The target is the B5 domain of the chloroplastic phenylalanine--tRNA ligase beta subunit from Phaeodactylum tricornutum.

Target sequence: KVLKPIVLNYKTIVEILGPIKKRTNEHLIYISPETVTDYLKRLNFKFLFDSSTLNWEVTIPSIRSDDITREIDLIEEVGRLHGFNNFLT

Starting nanobody, numbered sequentially along the chain: QVQLVESGGGLVQAGGSLRLSCAASGFTFRIIMMNWFRRAPGKEREFVAAITTAGGVTFYTDSVQGRFTISRDHAKNTVSLQMNSLRPEDTAVYYCAAFVSAPGNAILYWGQGTRVTVSA

Folding the sequences together gives this model.
């Protein structure tokens, strides 16, 4: 049972995870909102995306409610699915 | 292809105000967020402010909250940064930036920067 959704902001995602490794560094490339949406689907999380604010209201299933409680926890899931080795650090 | 051109920089005394502008032009995929960053001499570039293009939702770094206001004129495809109560520590080159949604990723484009100097 999940009573309150977590708000996931695109700005926070790109701030925390940073740019993706690419062939060159002429332009910085970031994870896209569409990719974030795909990852939430792969996790079987229900969400509502609001393109005006660039955020997802994500409903956490009860089986994950003990380990996913804050926005940063969702960002870690996104980073894990993309592969932390694929980001510039 | 997005081109970003900043204007409005200059020299101002502490406590003063400046308004920066950034014009986006050219063929573009959808711009989803516009930003201001700044780089002080000898320091790394830091985030200042952002605004989402669809809903106008704003974000600010703590040191400028309440003093700077980001705004966007959708019809003219420009973003502005109103900077009030300026301090010497705000001295930096200010860069406009845009996140552009492209197939498979988001691309960050930068302007050339406009210099702001705040004298004591």

Nothing here has been measured at the bench: all structures and effects on binding are computed predictions.

## Round 1: Phe99

Aspartate in place of the binder's Phe99, in CDR3, produces far looser predicted binding than the starting design. The phenylalanine ring rests against target Val14 and Tyr30, whereas the variant cannot be placed reliably on the target. A short, charged side chain probably makes a poor partner for this hydrophobic patch. The starting design remains the current lead.

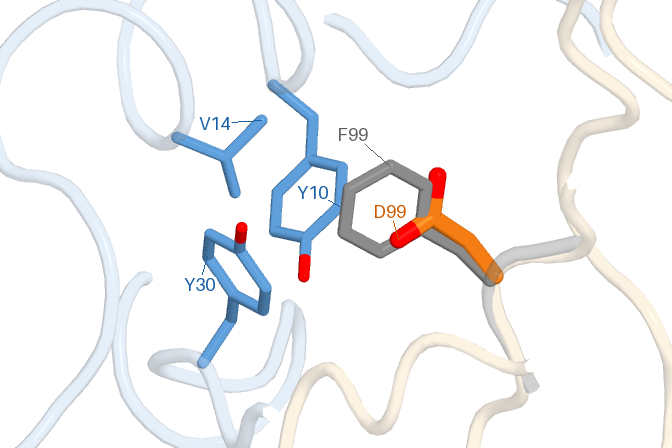
Aspartate (orange) in place of Phe99 (gray), laid onto the earlier design's pose, with target Tyr10, Val14 and Tyr30 in blue. Dashes in these pictures mark polar contacts in a single prediction; the text follows the consensus of the predictions, so the two can differ.

## Round 2: Ser101 and Ala106

With arginine in place of Ser101 and valine in place of Ala106, both in CDR3, the target is predicted to be engaged better than by the current lead. Serine only grazes target Glu34, but the long, positive arginine lies against it and forms a salt bridge. Valine keeps alanine's backbone hydrogen bond and packing with target Tyr30 and also reaches target Ser32. Elsewhere, binder Ile32 loses contact with target Pro33. This round cannot divide the credit, and both substitutions are carried forward.

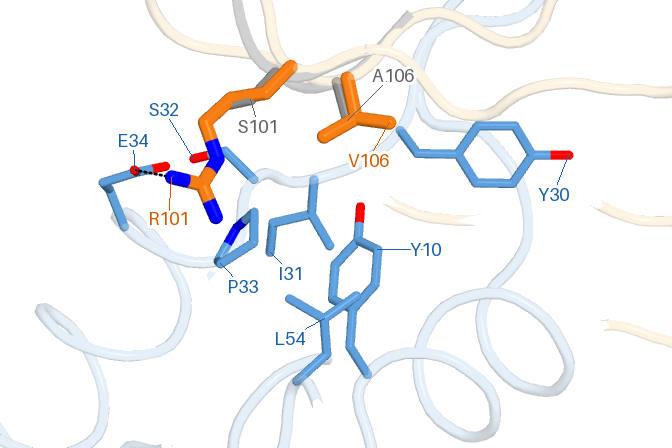
Arginine in place of Ser101 and valine in place of Ala106, near target Tyr30, Ser32, Pro33 and Glu34.

## Round 3: Val57 and Asn105

In the variant with aspartate in place of Val57 (CDR2) and lysine in place of Asn105 (CDR3), predicted recognition of the target is poorer than in the current lead. Position 57 still meets target Thr53, and position 105 still meets target Ile29, so the contacts do not explain the loss. Either new charge might be costly beside an uncharged partner. Neither is kept.

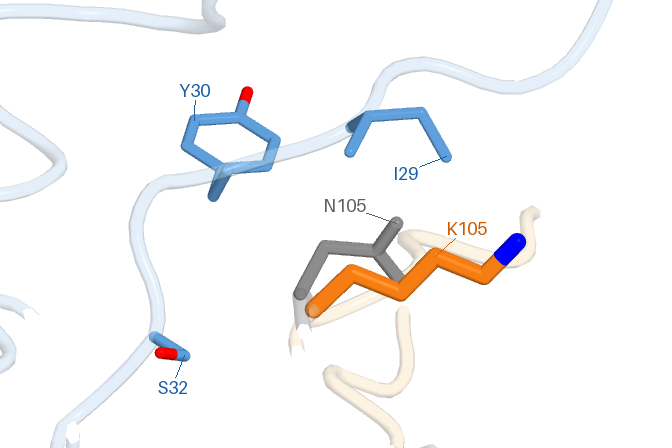
Lysine in place of Asn105, with target Ile29, Tyr30 and Ser32.

## Round 4: Ile107

For valine in place of Ile107, in CDR3, the predicted change in binding is essentially none. Both side chains sit against target His27 and Ile29, suggesting that isoleucine's extra carbon adds little. The current lead keeps Ile107.

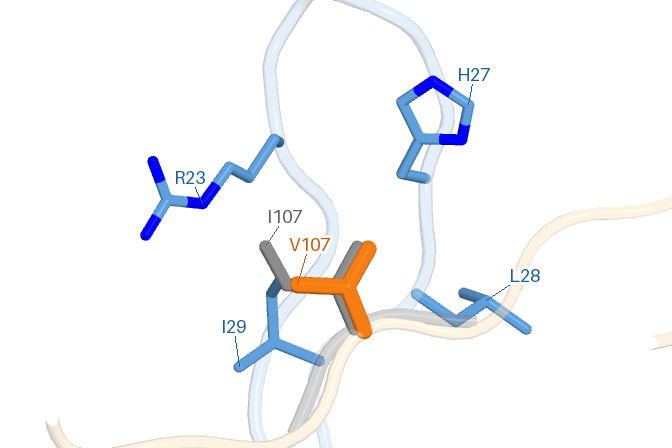
Valine in place of Ile107, with target Arg23, His27, Leu28 and Ile29.

## Round 5: Phe59

With tryptophan in place of Phe59, in CDR2, computed affinity comes out about even with the current lead. Either ring lies against target Asn9 and Lys11. The site seems to have room for a larger aromatic group without rewarding it, and Phe59 stays.

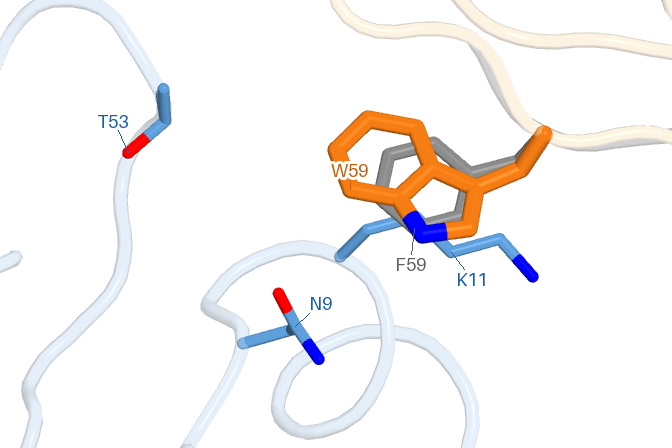
Tryptophan in place of Phe59, with target Asn9, Lys11 and Thr53.

## Round 6: Phe59

Aspartate in place of Phe59 produces far looser predicted binding than the current lead. Aspartate still touches target Lys11 and even forms a salt bridge with it, while binder Met33 gains contact with target Leu54. Packing against target Asn9 disappears, however. Lysine has a long hydrocarbon stem as well as a charged tip, and a ring covering that stem and Asn9 may be worth more than a charge pair. The substitution is dropped.

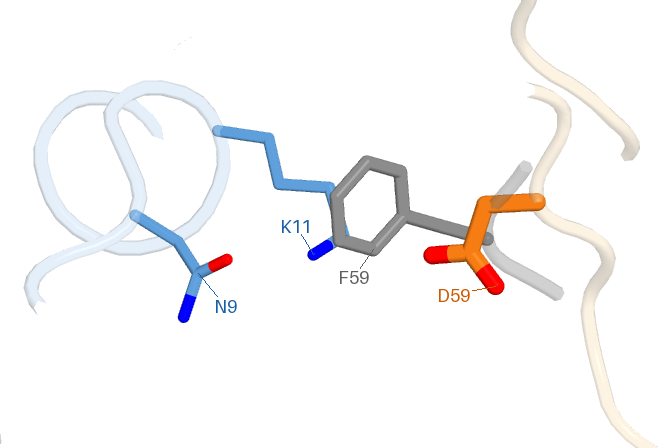
Aspartate in place of Phe59, with target Asn9 and Lys11.

## Round 7: Arg101

With phenylalanine in place of Arg101, modelled engagement of the target is worse than with the current lead. The salt bridge to target Glu34 is gone, and the ring only brushes that residue and target Pro33. Bulk apparently cannot stand in for a positive charge here, so Arg101 stays.

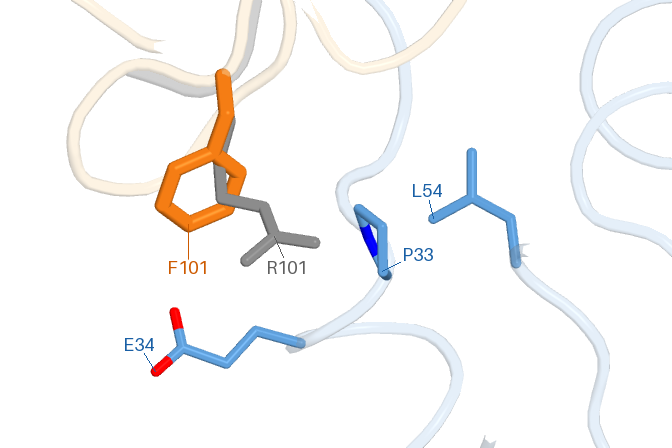
Phenylalanine in place of Arg101, with target Pro33, Glu34 and Leu54.

## Round 8: Gly55

In the variant with histidine in place of Gly55, in CDR2, predicted recognition is poorer than in the current lead. The backbone hydrogen bond to target Ser52 survives, histidine adds packing against that serine, and binder Ile32 gains contact with target Tyr10. These contacts do not account for the decline. Glycine, which is retained, may allow a loop shape that other residues find strained.

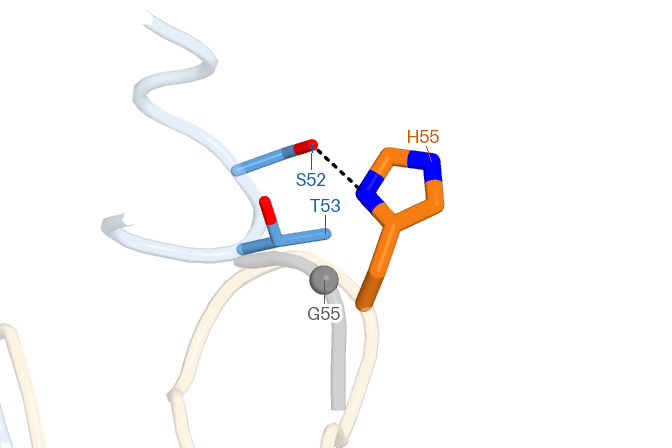
Histidine in place of Gly55, with target Ser52 and Thr53.

## Round 9: Ala54

For proline in place of Ala54, in CDR2, the prediction is an increase in binding over the current lead. Both residues rest against target Ser52, so no new partner explains the gain. Proline restricts the backbone and may hold the loop in a shape suited to the target. Pro54 joins the current lead.

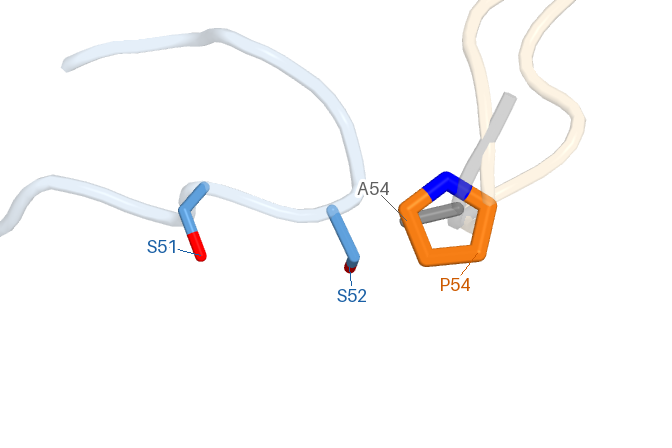
Proline in place of Ala54, with target Ser51 and Ser52.

## Round 10: Phe59 and Phe99

With leucine in place of both Phe59 and Phe99, predicted affinity comes out far behind the current lead. Phe59 covers target Asn9 and Lys11, and Phe99 covers target Val14 and Tyr30, but the variant has no dependable bound arrangement. Leucine is also hydrophobic, so ring size or flatness probably matters at one or both sites. Both phenylalanines stay.

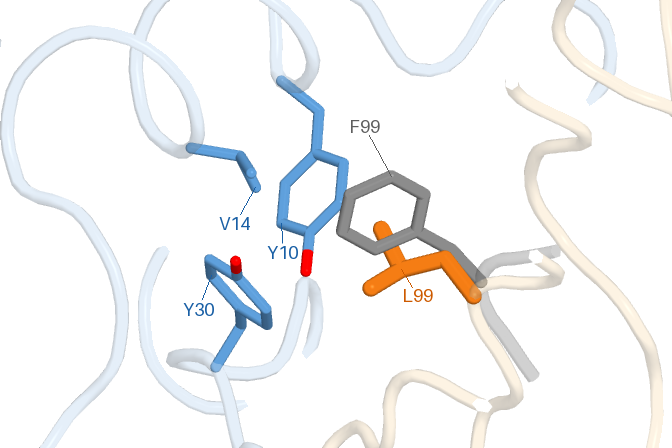
Leucine in place of Phe99, with target Tyr10, Val14 and Tyr30.

## Round 11: binder Thr53

Valine in place of the binder's Thr53, in CDR2, produces tighter predicted binding than the current lead. Threonine makes only glancing contact with target Ser52, and valine is similarly marginal against target Ser51 and Ser52, which explains little. Exchanging a hydroxyl for a methyl group may instead affect the loop itself. Val53 is carried forward.

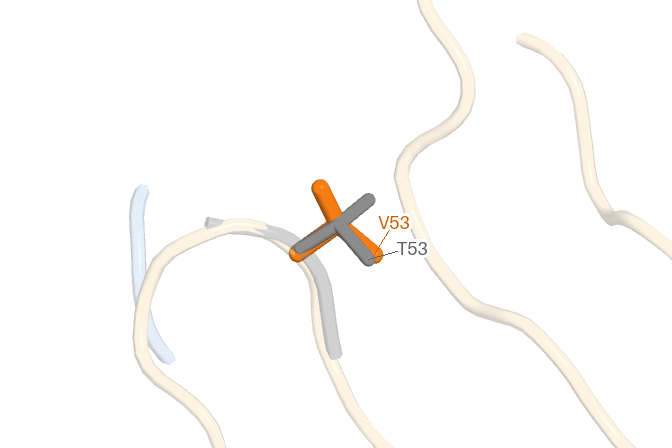
Valine in place of binder Thr53, with no target residue near enough to be drawn.

## Round 12: Val106

With tyrosine in place of Val106, the target is predicted to be engaged far worse than by the current lead. Valine nestles against target Tyr30, and their backbones share a hydrogen bond. The variant yields no trustworthy placement, perhaps because a large ring cannot fit where the chains run so close. Val106 stays.

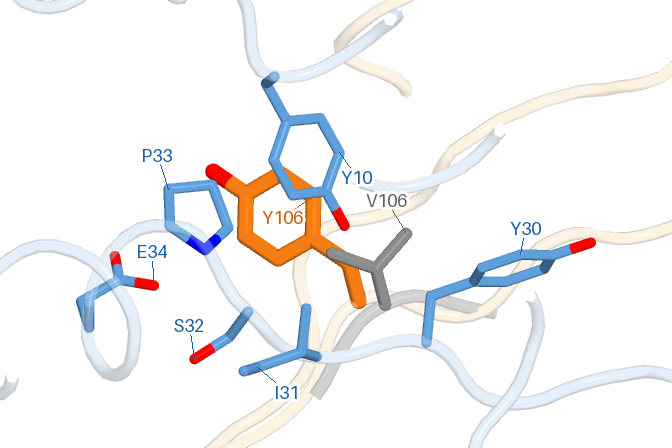
Tyrosine in place of Val106, with target Tyr10 and Tyr30 through Glu34.

## Round 13: Phe59 and Val106

In the variant with glutamate in place of Phe59 and asparagine in place of Val106, computed recognition is far poorer than in the current lead. Its position on the target is too uncertain to assign contacts. Polar groups replace the nonpolar ones that meet target Asn9 and Lys11 at one site and target Tyr30 at the other. Either substitution could be responsible, and both are discarded.

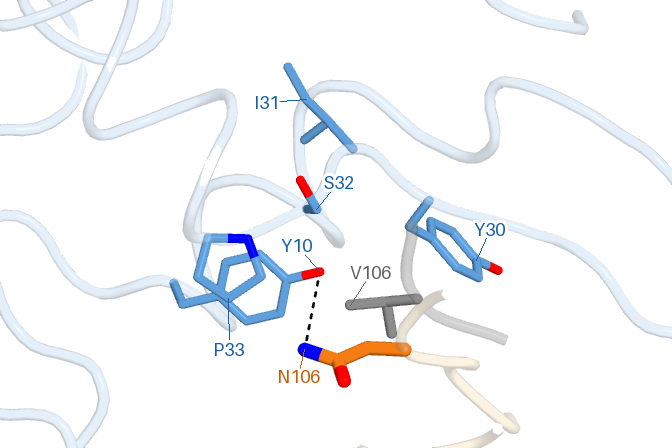
Asparagine in place of Val106, with target Tyr10 and Tyr30 through Pro33.

## Round 14: Arg101

For serine in place of Arg101, a return to the starting residue, the prediction is a decrease in binding from the current lead. The salt bridge with target Glu34 gives way to a faint touch, although binder Ile32 regains contact with target Pro33. This isolates one substitution from round 2: arginine helps in its own right, probably through its charge, and is kept. Whether Val106 improves on alanine remains unresolved.

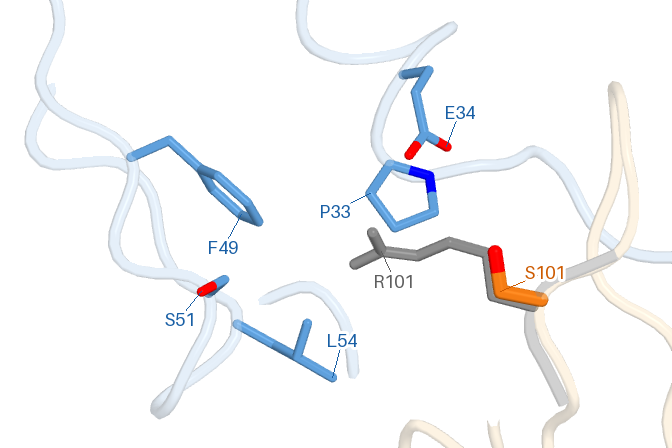
Serine in place of Arg101, with target residues including Pro33, Glu34 and Leu54.

## Round 15: Val106

With isoleucine in place of Val106, predicted affinity comes out far behind the current lead. Isoleucine preserves the backbone hydrogen bond and packing with target Tyr30 and extends to target Ser32 and Pro33, so no lost contact explains the drop. Read alongside the tyrosine result, the extra contacts may signal crowding in a tight space. Valine is retained.

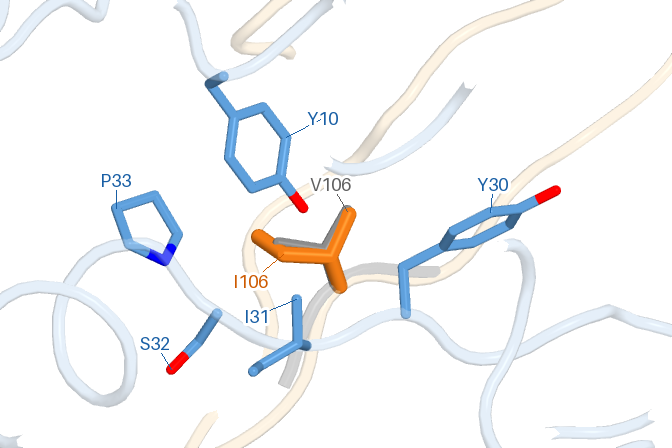
Isoleucine in place of Val106, with target Tyr10 and Tyr30 through Pro33.

## Round 16: Pro54 and Gly56

Glycine in place of Pro54, together with aspartate in place of Gly56, produces predicted binding roughly equivalent to the current lead's. In CDR2, position 54 trades packing against target Ser52 for a backbone hydrogen bond with it, while position 56 loses its slight touch on that serine and finds no steady partner. Binder Val106 also loses its packing against target Tyr30. Gains and losses may cancel, and neither substitution is adopted.

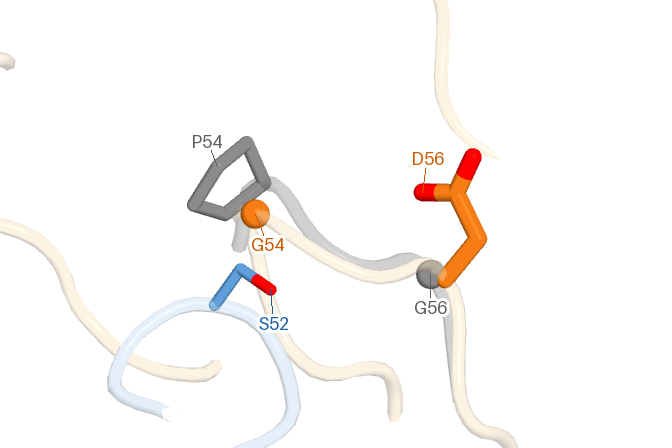
Glycine in place of Pro54 and aspartate in place of Gly56, with target Ser52.

## Round 17: Phe59

With threonine in place of Phe59, modelled engagement is far worse than with the current lead. The small side chain loses target Asn9 and scarcely reaches target Lys11. Since tryptophan is tolerated here while aspartate and threonine are not, a broad aromatic face seems to be what counts. Phe59 stays.

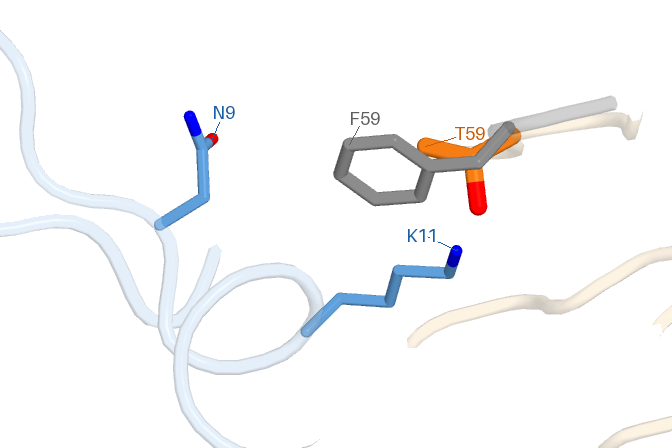
Threonine in place of Phe59, with target Asn9 and Lys11.

## Round 18: Ile107

With valine in place of Ile107, now in a binder carrying Val53 and Pro54, predicted affinity comes out about even with the current lead. Valine keeps the contacts with target His27 and Ile29 and adds one with target Arg23, to no evident benefit. Ile107 remains.

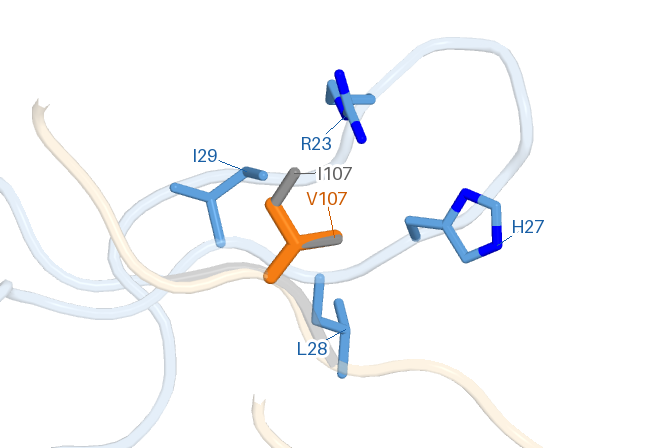
Valine in place of Ile107, beside target Arg23, His27, Leu28 and Ile29.

## The resulting design

The best design overall is the one from round 11, which is predicted to bind far better than the starting nanobody. It carries valine in place of Thr53, proline in place of Ala54, arginine in place of Ser101 and valine in place of Ala106.

Final sequence: QVQLVESGGGLVQAGGSLRLSCAASGFTFRIIMMNWFRRAPGKEREFVAAITVPGGVTFYTDSVQGRFTISRDHAKNTVSLQMNSLRPEDTAVYYCAAFVRAPGNVILYWGQGTRVTVSA

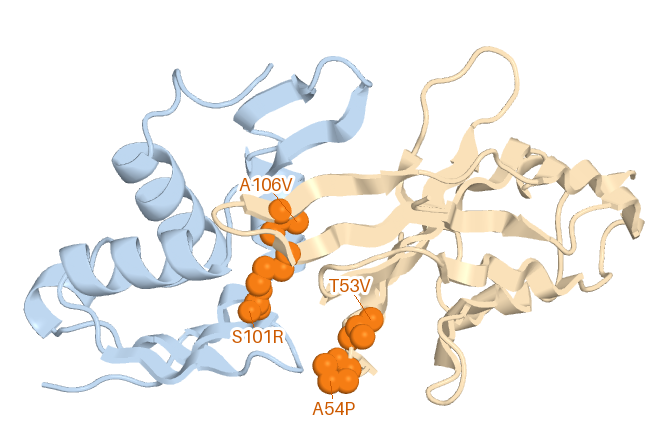
The whole final complex, with the target pale blue, the binder pale orange and the side chains that differ from the start as orange spheres.

## What this target wants

The predictions favor an aromatic ring at binder position 59, against target Asn9 and Lys11, with binder Met33 and Phe47 also meeting that lysine. They favor keeping phenylalanine at 99, over target Val14 and Tyr30, and placing arginine at 101 to pair with target Glu34.

In the modelled complex, CDR3 runs along a target strand, with backbone hydrogen bonds from binder Val106 and Leu108 to target Tyr30 and Leu28, respectively. Position 106 does best with a small nonpolar side chain, while 107 accepts isoleucine or valine. In CDR2, binder Thr52 and Gly55 hydrogen-bond to the backbone of target Ser52. Between them, Val53 and Pro54 are favored over the starting residues, possibly through loop shape.

The predictions argue against small polar or acidic residues at 59, aspartate at 99, loss of the charge at 101, anything larger than valine at 106, histidine at 55, and aspartate at 57 combined with lysine at 105. They also caution against judging a substitution by its new contacts, since even an added salt bridge can accompany much weaker predicted binding.